# Tuning a nanobody against a phage terminase small subunit

The target is the small subunit of a phage terminase from Enterobacteriaceae, or possibly one domain of it. The binder is a nanobody (VHH) of 113 residues.

Target sequence: MMVTPAKRWQREQQALRKLREGKQMSGTAQDRRAAEFDLELDRRSLSEAGESHALRAEIKRDKLLPKWLPQVRRYLDAGEVYPYPPLVWCAIWLFDVGDFDAGIDYALKAIEQQQPMPENFASSMGAFVADTVREWAEGEYAAGRSVEPYFSRVFQLVTESWRLHEEITAKYYKLAAQLALRGEDGLQAKPTAFSNLDQLERAQELLQKASSTSKKAGVGTLLDKVTARIRALSRE

Starting nanobody: EVQLVESGGGVVQPGGSLRLSCVASRITIQYMPMAWYRQTPGNQRDWLATIYAGGIIEYADSVKGRFTVSRDNAKNTVYLQMNSLRPEDTALYYCRDYFLGYWGQGTLVTVSS

Residues are numbered sequentially along each chain, not by an antibody scheme. The site is mostly helical and spans two stretches of the target, roughly S146 to A180 and N196 to K209. It mixes hydrophobic residues (F151, F155, A176, L179, L206) with charged ones (R153, E160, D198, E201, R202, E205).

Every structure and binding outcome here comes from a model's prediction, and none has been measured. Each mutant is made from, and compared with, the best design so far, called the template.

## 1. E58L

With E58L, in the nanobody's CDR2, computed binding goes down sharply. In the template, E58 forms a salt bridge with target R153. Leucine has no charge to offer that arginine, and the model cannot place the mutant with confidence. The charge pair probably helps hold CDR2 in position.

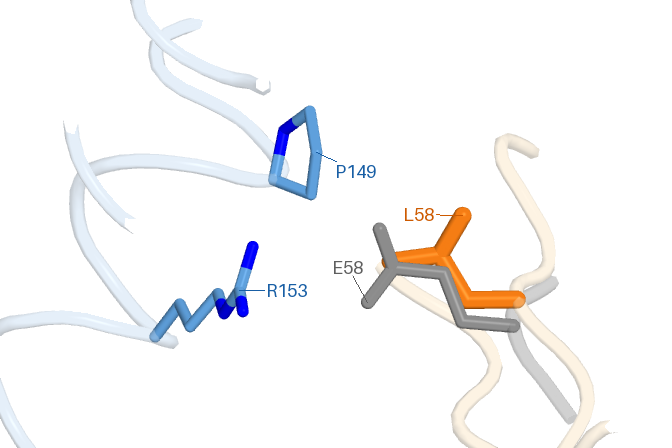
E58L beside target P149 and R153, with the old side chain in gray, the new one in orange and target residues in blue. Each close-up shows one of several predicted models, with close polar atoms joined by dashes; some don't hold up in repeat predictions, and the text doesn't count them.

## 2. P33Y

The CDR1 mutation P33Y gives a much poorer predicted binder. P33 rests against target S152, whereas the tyrosine mutant has no reliable pose. A large aromatic ring may not fit there, and removing proline may also loosen the backbone.

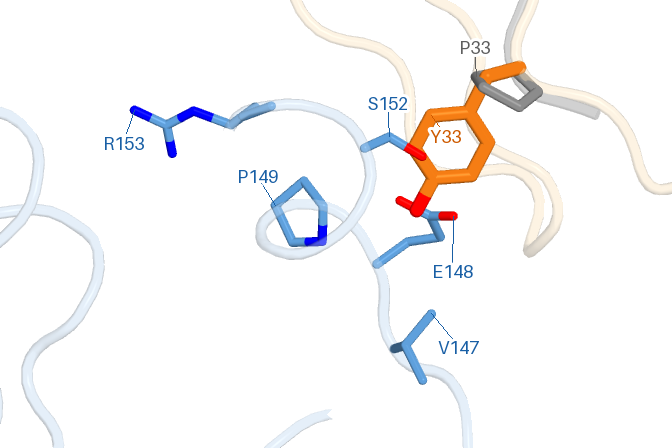
P33Y laid onto the template's pose, near target E148, P149, S152 and R153.

## 3. Y52A

Y52A, in CDR2, makes a better predicted binder. The tyrosine lies against target E148, P149 and S152, and alanine keeps only the contact with E148. Other nanobody residues gain, however: T28 hydrogen-bonds to target N196, Y31 meets Q199, and E58 reaches P149. Meanwhile, nanobody F99 loses touch with target S152.

Removing the ring seems to let the nanobody settle differently across the site, so a side chain with many contacts is not necessarily helping. The Y52A mutant becomes the template.

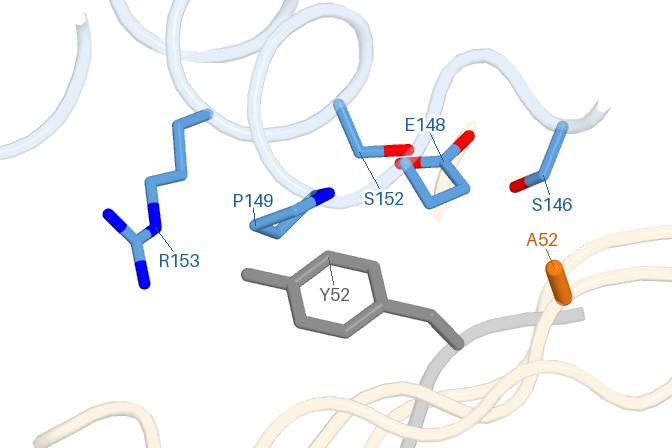
Y52A with target E148, P149, S152 and R153.

## 4. Y98D

Computed binding drops steeply with Y98D in CDR3. Y98 sits against target S152 and hydrogen-bonds to Q156, but with aspartate no dependable complex emerges. The likely cost is twofold: the short side chain covers less surface, and its charge is expensive to shield from water.

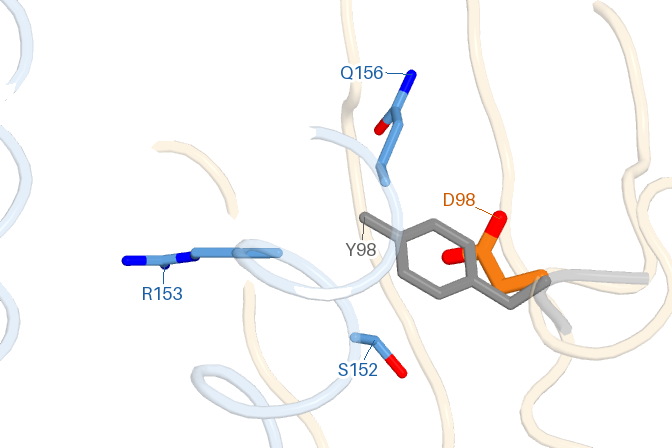
Y98D laid onto the template's pose, near target S152, R153 and Q156.

## 5. R26Y

R26Y changes CDR1, and the mutant is a far poorer predicted binder. R26 forms salt bridges with target D198 and E201 and has a backbone-mediated hydrogen bond to R202. Tyrosine only grazes D198 and R202. Although the arginine lies near the like charge of R202, its pairing with two acids appears to outweigh that repulsion.

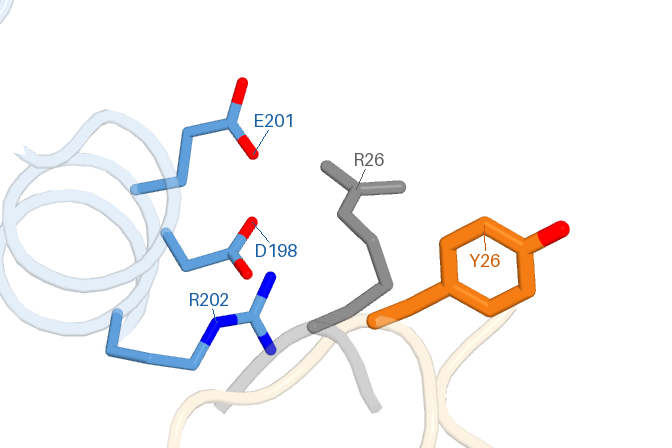
R26Y with target D198, E201 and R202.

## 6. Y31H

Y31H, also in CDR1, leaves computed binding about the same. Tyrosine and histidine both lean on target Q199, which suggests that either ring will serve and that the tyrosine hydroxyl adds little. The template keeps Y31.

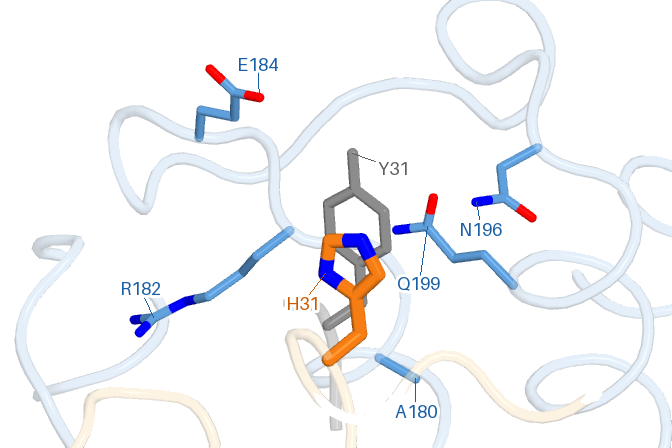
Y31H with target Q199 and nearby A180, R182, E184 and N196.

## 7. Y102N

The mutant carrying Y102N in CDR3 is a much poorer predicted binder. Y102 both lies against target E205 and hydrogen-bonds to it. Asparagine can also donate hydrogen bonds, yet the mutant's position on the target is uncertain. It probably lacks the reach and the flat surface of tyrosine.

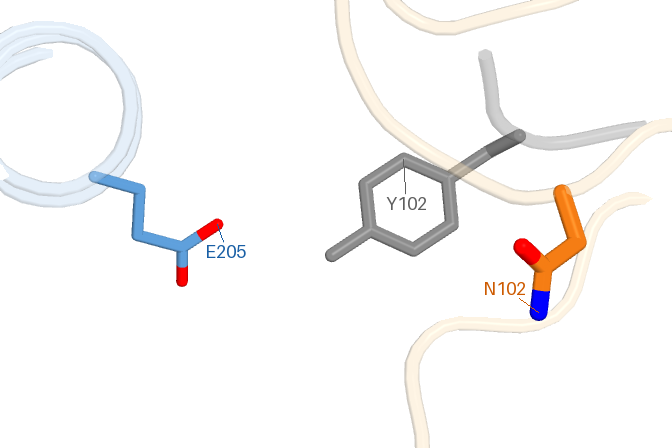
Y102N beside target E205.

## 8. R96Q

R96Q, at the base of CDR3, sends computed binding far down. R96 makes a salt bridge with target E160, and the model finds no convincing pose once it is glutamine. A shorter, neutral side chain is apparently no substitute for a positive charge here, even though it remains polar.

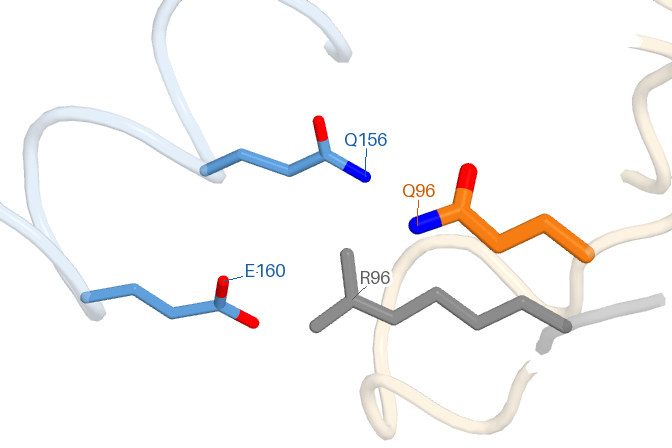
R96Q with target Q156 and E160.

## 9. Y31E

With Y31E in CDR1, computed binding falls heavily. The template's tyrosine touches target Q199, while the glutamate mutant cannot be placed reliably. Since histidine is tolerated, the trouble may be the missing ring or the added negative charge in the neighborhood of target E184. The single contact with Q199 does not explain so large a fall.

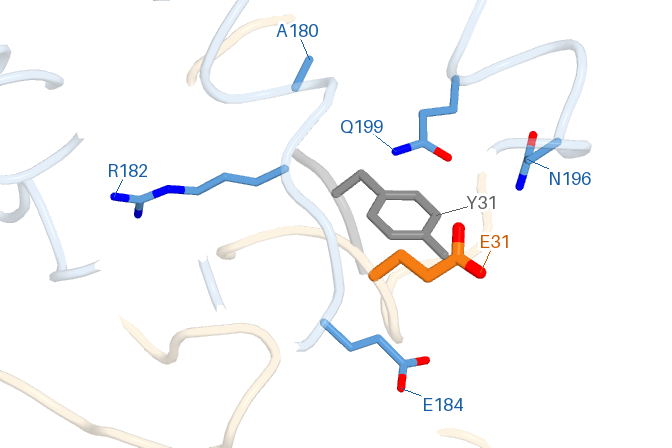
Y31E with target Q199 and nearby A180, R182, E184 and N196.

## 10. R26V

R26V yields a far poorer predicted binder. Valine cannot reproduce this CDR1 arginine's salt bridges to target D198 and E201, and no trustworthy pose results. A large neutral residue and a small one both do badly here, which points to charge as the likely requirement.

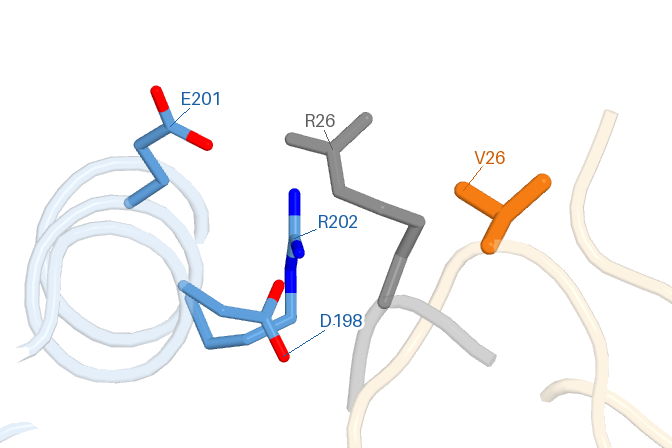
R26V with target D198, E201 and R202.

## 11. L100I

Computed binding goes down a long way with L100I in CDR3. L100 nestles against target R202, E205 and L206, but the isoleucine mutant has no well-defined pose. The two residues are isomers and similarly hydrophobic, so shape is the probable cause. Isoleucine branches next to the backbone, which could disturb either the loop or its fit.

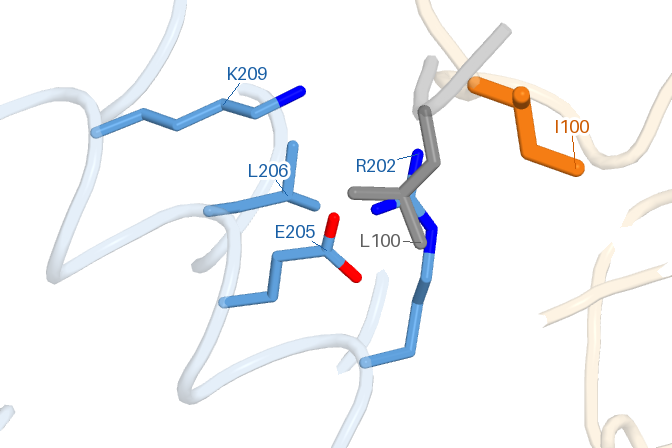
L100I with target R202, E205, L206 and K209.

## 12. F99P

F99P, in CDR3, is a much poorer predicted binder. F99 occupies a hydrophobic pocket formed by target F151, F155, A176, L179 and L206. With proline, the model cannot settle on a complex. Proline would leave most of the pocket empty and could also bend the loop.

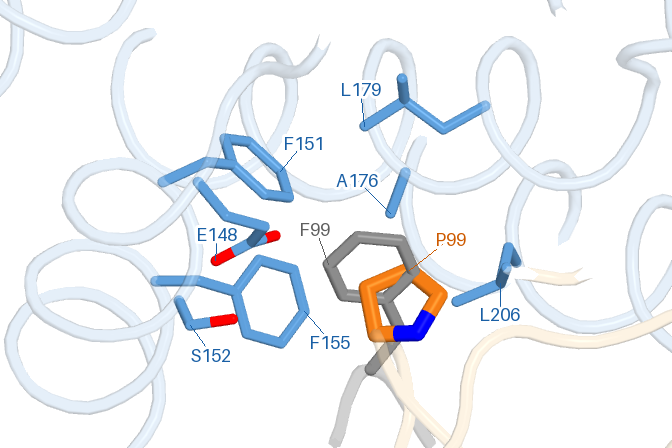
F99P among target F151, F155, A176, L179 and L206.

## 13. F99W

With F99W, computed binding goes up. Tryptophan touches the same target residues as phenylalanine: F151, F155, A176, L179 and L206. The unchanged partners do not account for the gain, but the larger double ring plausibly fills the pocket more completely. W99 joins A52 in the template.

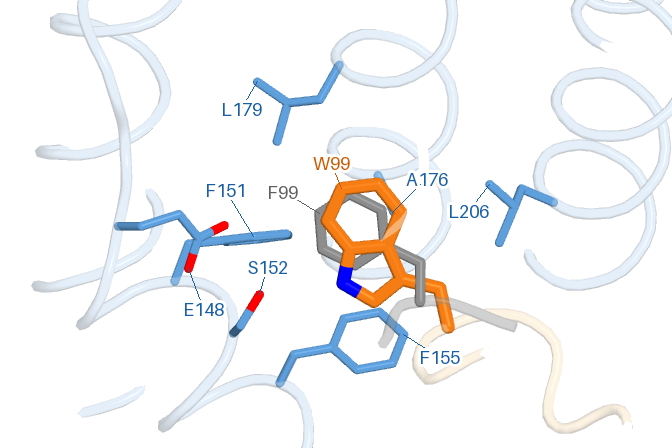
F99W among target F151, F155, A176, L179 and L206.

## 14. Y98L

The CDR3 mutation Y98L produces a better predicted binder. Leucine keeps tyrosine's packing against target S152 and Q156 while giving up the hydrogen bond to Q156. Three contacts appear elsewhere. In the nanobody's framework, Y37 hydrogen-bonds to target E160 and W47 meets Q156, and in CDR3, W99 hydrogen-bonds to target S152.

Leucine seems large enough to cover this spot, which aspartate probably is not, yet compact enough to let its neighbors approach. L98 is carried into the template.

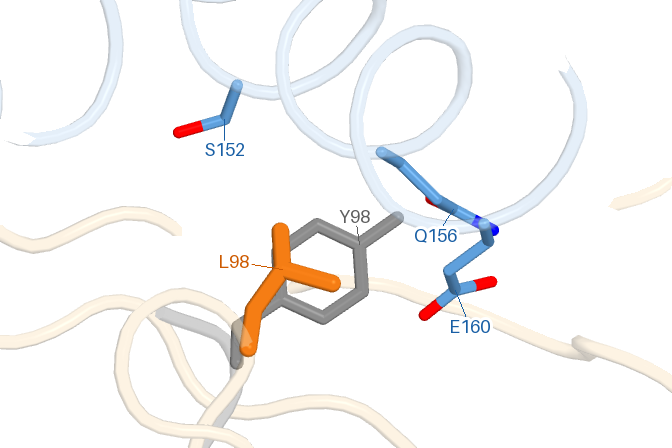
Y98L with target S152, Q156 and E160.

## 15. W99L

W99L brings computed binding down sharply. W99 fills the target pocket of F151, F155, A176, L179 and L206 and hydrogen-bonds to S152. Leucine can make no such side-chain bond, and the mutant's pose is unreliable. Phenylalanine holds a pose in an earlier template without that bond, so the larger loss is probably aromatic bulk.

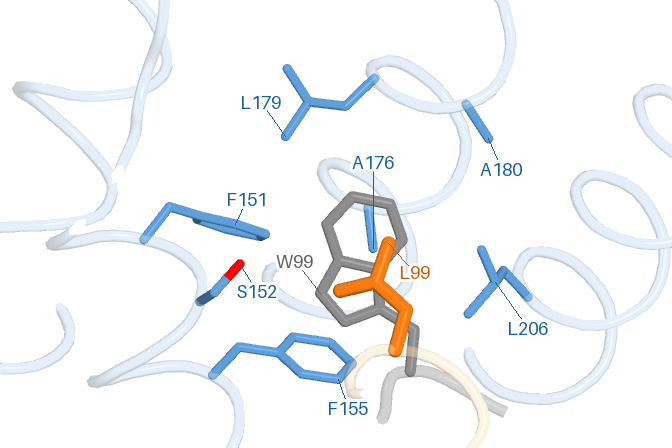
W99L among target F151, S152, F155, A176, L179 and L206.

## 16. L98N

The L98N mutant is a poorer predicted binder. Where leucine presses against target S152 and Q156, asparagine only brushes them and F155. The three contacts that arrive with Y98L, made by nanobody Y37, W47 and W99, all disappear. Together with the aspartate result, this suggests that position 98 needs nonpolar surface, even though its target partners are polar.

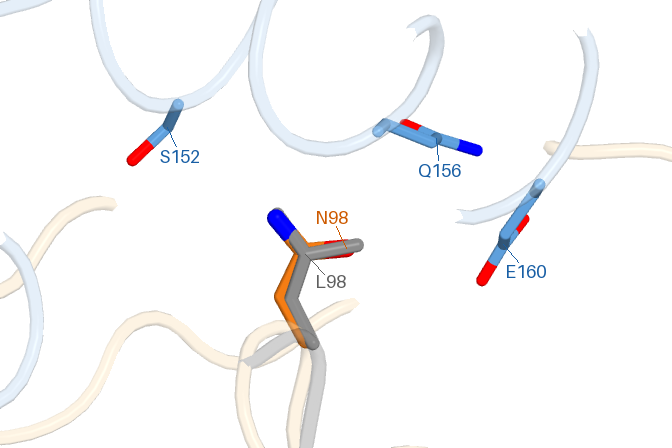
L98N with target S152, Q156 and E160.

## The resulting design

The best design carries Y52A, F99W and Y98L. It is a far better predicted binder than the starting nanobody, and its interface is modelled with confidence.

Final nanobody: EVQLVESGGGVVQPGGSLRLSCVASRITIQYMPMAWYRQTPGNQRDWLATIAAGGIIEYADSVKGRFTVSRDNAKNTVYLQMNSLRPEDTALYYCRDLWLGYWGQGTLVTVSS

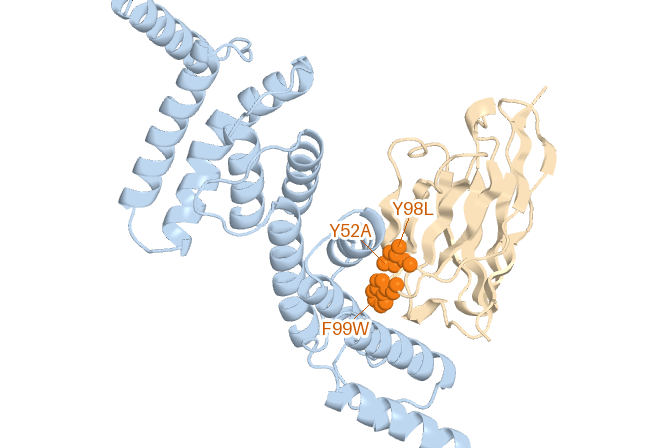
The whole final complex, with the target in pale blue, the nanobody in pale orange and the side chains that differ from the start as orange spheres.

## What this target wants from a binder

The predictions favor a nonpolar core supplied by CDR3. Nanobody position 99 does best with a large aromatic residue in the target pocket of F151, F155, A176, L179 and L206, with tryptophan ahead of phenylalanine. Leucine is preferred on both sides of it, at 98 against target S152 and Q156, and at 100 against target R202, E205 and L206.

Around that core, they favor matched charges: nanobody R26 with target D198 and E201, E58 with R153, and R96 with E160. Tyrosine at nanobody position 102 suits target E205. Position 52 does better with a small residue, and position 31 accepts tyrosine or histidine.

The changes to avoid, by these predictions, are neutralizing any of those three charged nanobody residues, putting leucine or proline at 99, and placing short polar residues at 98 or 102. Tyrosine at 33, glutamate at 31 and even the conservative isoleucine at 100 are also disfavored.